We start with an antibody Fv modelled against a predicted hydrocarbon binding protein from Bacillus, or possibly one domain of it. Every structure and every change in binding here is computed, not measured.

The target sequence: MEQIQFLEKIAEQNVPASSIMLMREWVIPELLRNHSDSVLYWSGKKLARSFPCQTIDDIALFFDRVGFGTLTILSEKSEKLEFQLSGEIVSLRFDLNSEPSYFLEAGFLAEQIQTQKQVICESVFQTKKRGKIVIFTVQWDQKDSI

The starting design: VH: EVQLVQSGPELKKPGASVKVSCKASGYDFIDYAMNWVRQAPGQGLEWMGWINILLLHITYADDFKGRFVFSLDTSVSTAYLQISSLKAEDTAVYYCERFGPHSNWGQGTLVTVSS VL: DIQVTQSPSSLSASVGDRVTITCITSTDVFTFLNWYQQKPGKVPKLLISGASSLQPGVPSRFSGSGSGTDFTLTISSLQPEDVATYYCLQYLKKPLTFGQGTKVEIK

Predicted complex (target, then binder):
């Protein structure tokens, strides 16, 4: 219920992209320093627990609503899923930062897929600066059921 | 124990409206999407649409855009299906389903439309 | 919209027979496909999620396989209580789409 009220209150609000960029590229990295990667990954998992998504399409809708970018599924192979993240906000992050962090999004995806598939999942990302996209790989072992 | 309890059967005339309720208990109502599924007599299952409650996003299947309206009252963990301008072909059992890996179905609500 | 076609539409088999039901989707849905069972006069019940994950309490004679566009539900040894209509559902993209159903009967 609190999450619904939160999303309703901020729905259709617009802010300058600089607001998001300052938080993601300057403020948060400065606060977290050497712990940024692990704290962001864990925070992404916690965020997913607060905003559970029942389908891949719902995950993509969430990404669009919160300004993470446009998420599409690329492939599923033996015990892994690949996703592409793209869009204007993603392009902007590459313009402003040679190595933008996507650990928050990776943790979010890992936890969402874990819940949907009922197996322990972890995720990594690879940035493709030339194409201004991010590739997420979510991987699990079917024996690690939850 | 997770339960979805639907309102009782309805007998209506063409042109009337009906509102089916689906009260959820035993889980956090906003964490799961609520499906609506129709089954006409002797027919298969037909996805009508759903509400992603957390994101407050409604999707209707094409055949159900217009006269079919989904709504919620989160204060009592209840989903609603309203059908306006009822037609004879709307005669069916209407199910709510908590969608996800731990799927639960309501008992169904028979809506009968006859003159 | 992703179209889902089940085959056969009905079948009749003897107790103990191996039964196979096929579901084909018009586009790749990866493993985002569920199987439901609806016994006569009962509400539907999820049997298998994610193409192959057996739900708690479902007998081990049920199994699901496949990915992409071709999916199979198998009953390794048909029992009298398995008389039902079986449905697949793709849930990769909205609108979600059910197959038309497969009615299973005992000879």

Numbering runs sequentially along each chain, with no antibody scheme. Binder residues carry VH or VL, and the rest belong to the target.

The heavy chain's second loop presents a largely hydrophobic face: VH L54 rests on target Q3, F51 and P52, VH L55 and VH H57 on L61, and VH L56 on E8. Nearby, VH N52 hydrogen-bonds to D58, and VL K94 forms salt bridges with D57 and D58. The light chain's first loop meets a target strand, with VL F30 lying along I73 to E76. This is our working design, and it gives way whenever a mutant does better.

We begin with VL F30W, which is a far poorer predicted binder. The phenylalanine lay against I73, L74, S75 and E76, and with tryptophan the model cannot place the antibody reliably. The larger ring may not fit along this strand, though there are no new contacts to confirm that.

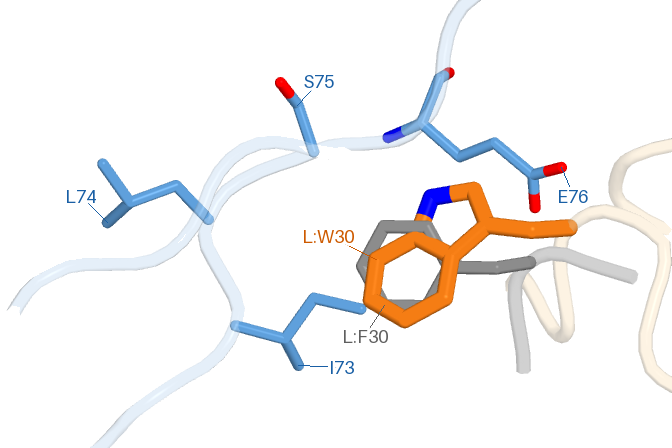
VL F30W beside target I73 to E76, with the old side chain in gray, the new one in orange and target residues in blue. These views use one predicted model apiece and draw its polar contacts as dashes; only those that persist from model to model count as bonds in the text.

The next mutant, VH L55Q/VL L92I, comes out behind in the prediction. VH L55 touched L61 and made a backbone hydrogen bond to R65, while VL L92 touched I56. The mutant has no dependable pose. A polar amide may suit L61 poorly, or isoleucine's branching may sit badly on I56, and we cannot separate the two.

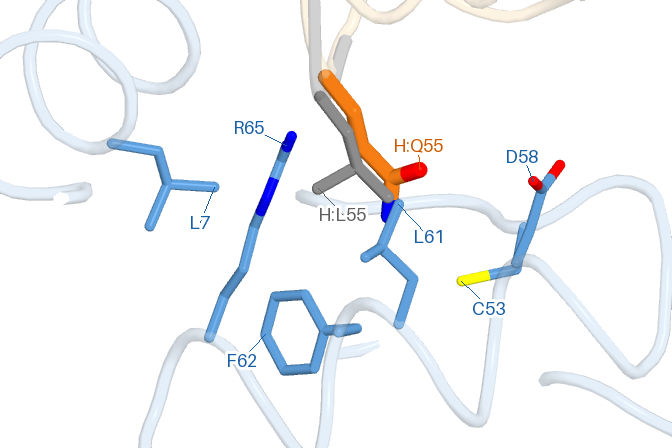
VH L55Q among target L7, L61, F62 and R65.

With VH L54F, the modelled interaction gets weaker. Leucine nestled against Q3, F51 and P52, whereas the mutant's placement is uncertain. Both side chains are hydrophobic, so the likely difficulty is the size and flat shape of the ring.

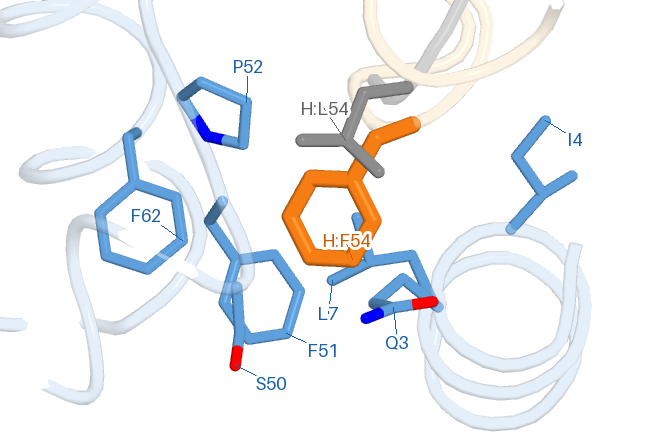
VH L54F laid onto the earlier design's pose, near target Q3, F51 and P52.

VL F30R is much less likely to bind, by the model. The ring that covered I73 to E76 becomes a flexible, charged chain, and no convincing complex emerges. We might expect arginine to pair with E76, but any such attraction apparently fails to replace the packing.

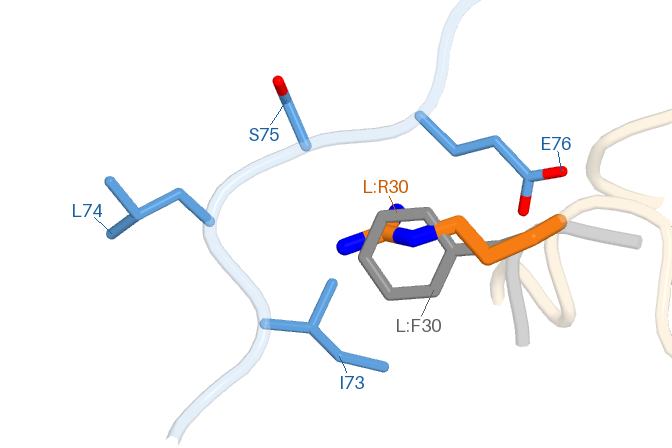
VL F30R at the target strand from I73 to E76.

Now take VH L55F, which is predicted to bind more weakly. Leucine sat on the helix carrying L61 and R65, and phenylalanine leaves the binding geometry unresolved. Taken with the earlier glutamine mutant, this suggests a preference for a medium-sized aliphatic side chain here.

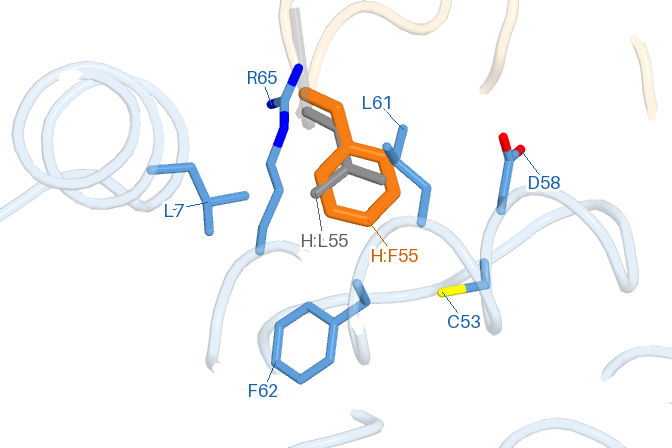
VH L55F facing target L7, L61, F62 and R65.

VH D31Y/A33S comes out ahead in the prediction. VH Y31 keeps the aspartate's contact with P52 and backbone hydrogen bond to Q54, and adds a hydrogen bond to Q3. VH S33 grazes D58 as well as Q54, and VH W50 now leans on D58. Removing a negative charge near an acidic stretch of target could help, as could the new contacts, but neither substitution is tested alone. Both enter the working design.

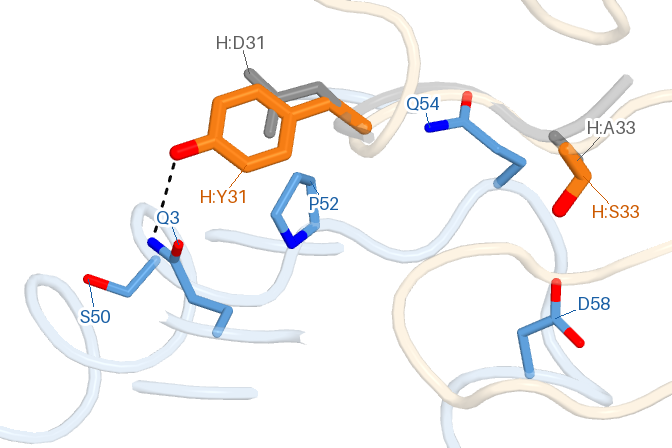
VH D31Y/A33S with target Q3, P52, Q54 and D58.

On the light chain, VL T31S/F32Y gives a better predicted binder. Serine preserves threonine's hydrogen bonds to E76 and K117 while giving up its packing against E76. At VL 32, phenylalanine touched I56 and L81, and tyrosine keeps I56 and hydrogen-bonds to Q116. Elsewhere, VH L55 slips off F62. The new hydroxyl is a tempting explanation, but the gain belongs to the pair, and we carry both forward.

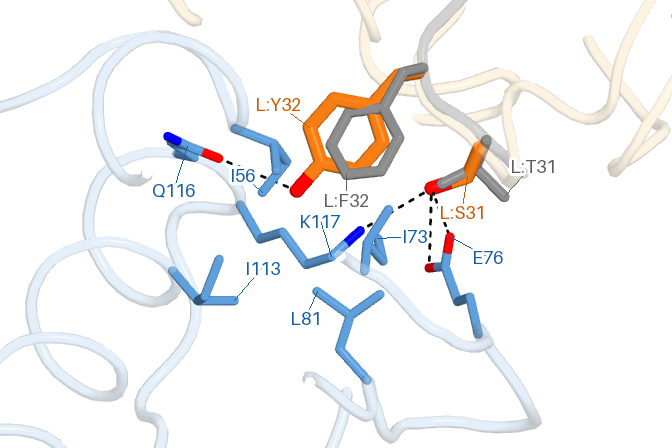
VL T31S/F32Y with target I56, E76, L81, Q116 and K117.

VH Y32F leaves predicted binding about where it was. Either ring only brushes Q54, so the hydroxyl seems to contribute little. VL K94 loses its packing against D57 at no evident cost. The working design keeps tyrosine.

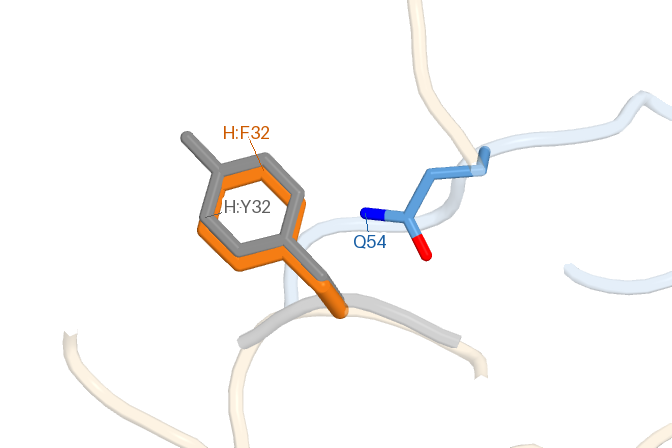
VH Y32F next to target Q54.

For VL F30R/S31K, the modelled interaction gets far weaker. These positions supplied the packing along the strand and the hydrogen bonds to E76 and K117, and the mutant has no trustworthy placement. Arginine alone was already very damaging, so we cannot tell what the lysine adds.

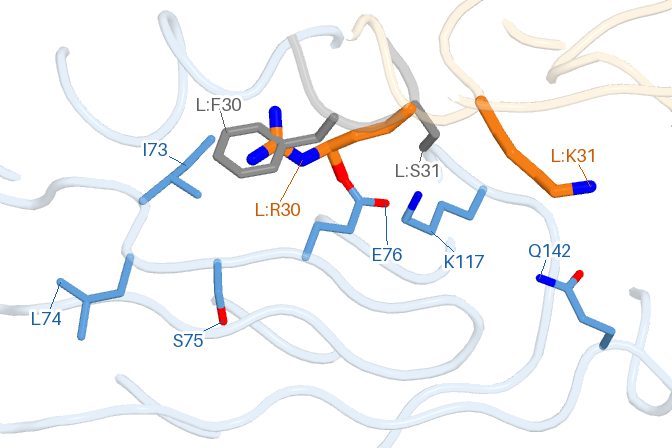
VL F30R/S31K near target I73 to E76 and K117.

VH Y32F/I53D is a poorer predicted binder. VH 32 still just skims Q54, while aspartate at VH 53 presses on I4, which isoleucine hardly reached. VH Y31 loses its hydrogen bond to Q3, and VH N52 loses both its bond and its packing with D58. Since VH Y32F alone was neutral, suspicion falls on the aspartate, which sets a charge against a hydrophobic residue and may disturb its neighbour.

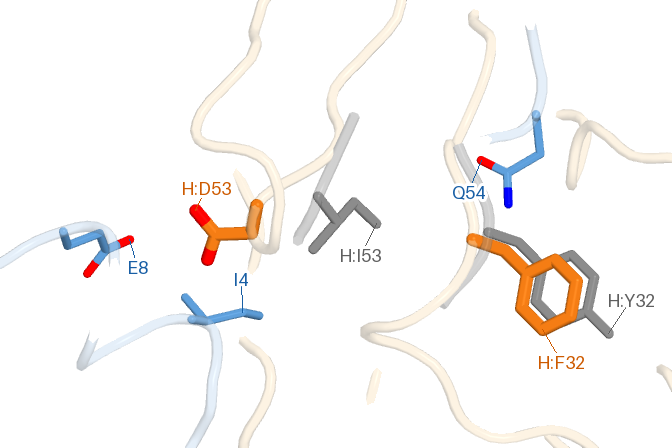
VH Y32F/I53D with target I4, E8 and Q54.

With VH I30L, the prediction is essentially level. Leucine rests on I4 as isoleucine did, and VH L55 regains F62 with no clear benefit. This spot appears to accept either aliphatic shape, and we stay with isoleucine.

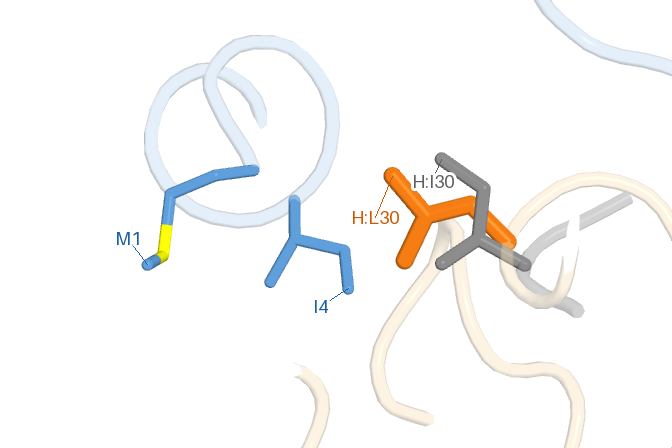
VH I30L beside target M1 and I4.

VH Y31N is predicted to bind more tightly. Asparagine retains the P52 contact and the backbone hydrogen bond to Q54, but the bond to Q3 goes, as does the packing of VL K94 on D57. The contacts do not explain the gain. They do suggest that the Q3 bond is dispensable, and that a small neutral residue is enough here. Asparagine joins the working design.

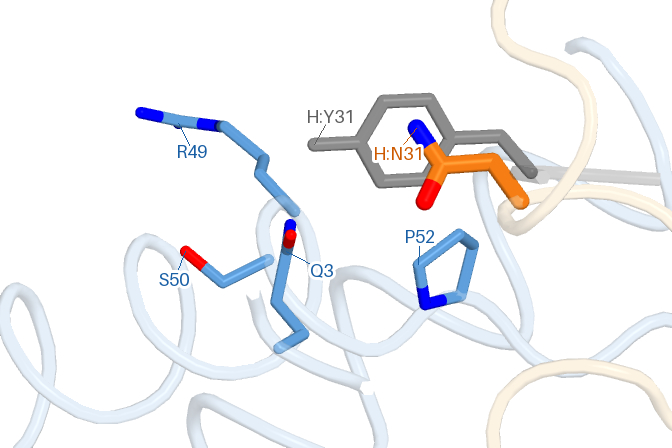
VH Y31N near target Q3, R49, S50 and P52.

Next comes VL F30K, which is less likely to bind, by the model. In the current working design the ring touches I73, S75 and E76. Lysine holds on to I73 and E76, loses S75 and forms no salt bridge. Its slender chain probably imitates only part of the ring's surface, and like tryptophan and arginine it falls short of phenylalanine.

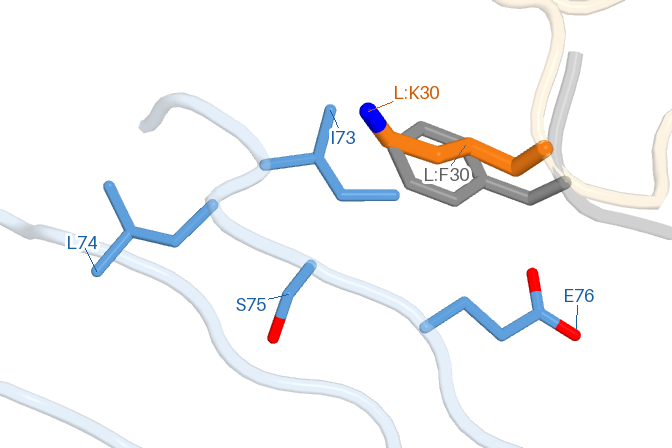
VL F30K along target I73, L74, S75 and E76.

VL Y32G makes little difference to the modelled interaction. Tyrosine's packing on I56 and hydrogen bond to Q116 both vanish, and glycine makes no lasting contact. Meanwhile VL K94 picks up a salt bridge with D57. That may compensate, or the ring may matter less than it appears to, which is a reason for caution about crediting it earlier. Tyrosine stays.

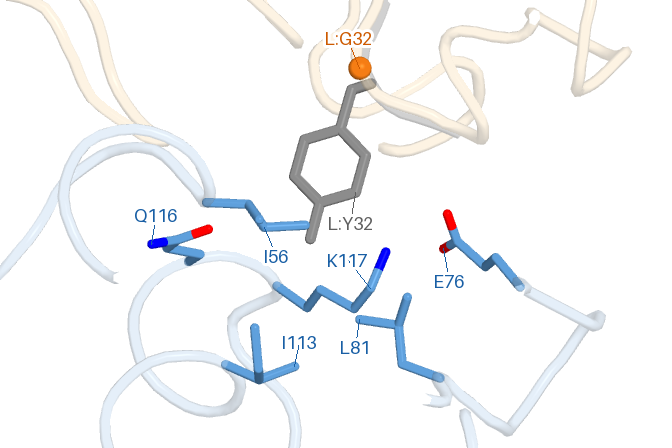
VL Y32G with target I56, L81 and Q116.

VH H57M falls behind in the prediction. Methionine keeps histidine's contact with L61 and also reaches R65, yet VH S33 loses a hydrogen bond to Q54. Perhaps the flexible side chain shifts the heavy chain's seating, so that added packing in one place costs a polar contact in another.

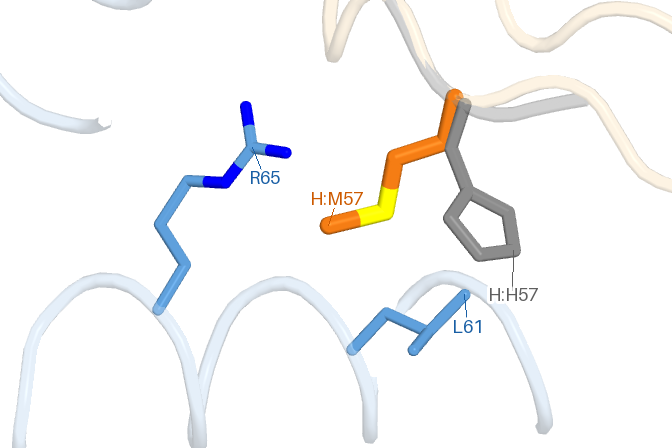
VH H57M against target L61 and R65.

With VL L96F, the modelled interaction gets stronger. Leucine had no consistent contact with the target, whereas phenylalanine reaches T55, and VH S33 gains a hydrogen bond to D58. The larger side chain plausibly fills space that was empty. We take it into the working design.

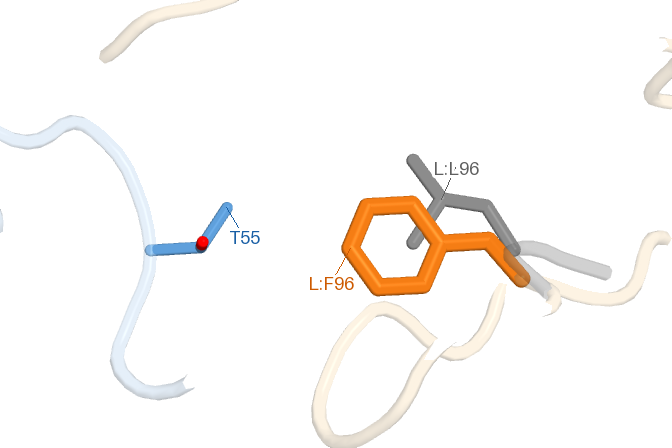
VL L96F beside target T55.

At the same position, VL F96Y is more likely to bind, by the model. The ring still lies on T55, and its new hydroxyl hydrogen-bonds to T55 and D57. Because that hydroxyl is the only chemical difference, these bonds are the likely source of the gain. Tyrosine is kept.

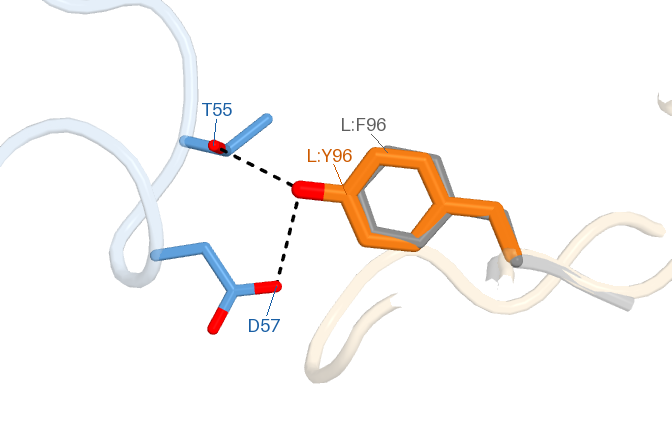
VL F96Y with target T55 and D57.

That mutant is the best design overall, and a far better predicted binder than the one we started with. It differs from the start by VH D31N/A33S and VL T31S/F32Y/L96Y.

The final design: VH: EVQLVQSGPELKKPGASVKVSCKASGYDFINYSMNWVRQAPGQGLEWMGWINILLLHITYADDFKGRFVFSLDTSVSTAYLQISSLKAEDTAVYYCERFGPHSNWGQGTLVTVSS VL: DIQVTQSPSSLSASVGDRVTITCITSTDVFSYLNWYQQKPGKVPKLLISGASSLQPGVPSRFSGSGSGTDFTLTISSLQPEDVATYYCLQYLKKPYTFGQGTKVEIK

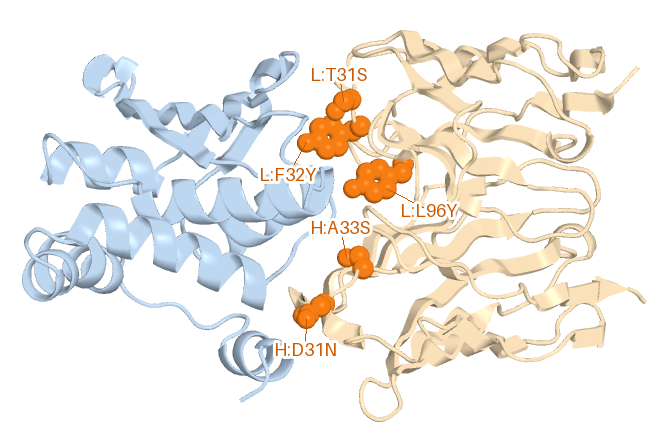
The whole final complex, with the target in pale blue, the binder in pale orange and the side chains that differ from the start as orange spheres.

So what does this target want from a binder? Along Q54 to D58, the predictions favor hydrogen-bonding partners supported by aromatic packing. Tyrosine at VL 96 engages T55 and D57, and VH F99 also rests on T55. VH S33, VH W50 and VH N52 hydrogen-bond to D58, while VL K94 supplies the opposite charge. Beside P52, a small neutral asparagine is preferred at VH 31.

Around that polar centre, the predictions favor hydrophobic side chains of a particular size: phenylalanine at VL 30 on the strand, leucine at VH 54 against F51 and P52, and leucine at VH 55 against L7, L61 and F62. Histidine does better than methionine at VH 57, and a small hydroxyl side chain at VL 31 serves E76 and K117. VH 30, VH 32 and VL 32 look more forgiving, at least for the substitutions tried.

The predictions argue against tryptophan or a positive charge at VL 30, against phenylalanine in place of the leucines at VH 54 and VH 55, and probably against an acid at VH 53 next to I4. Added bulk is most clearly favored at VL 96, where the original side chain fell short of the target and a longer one finds polar partners.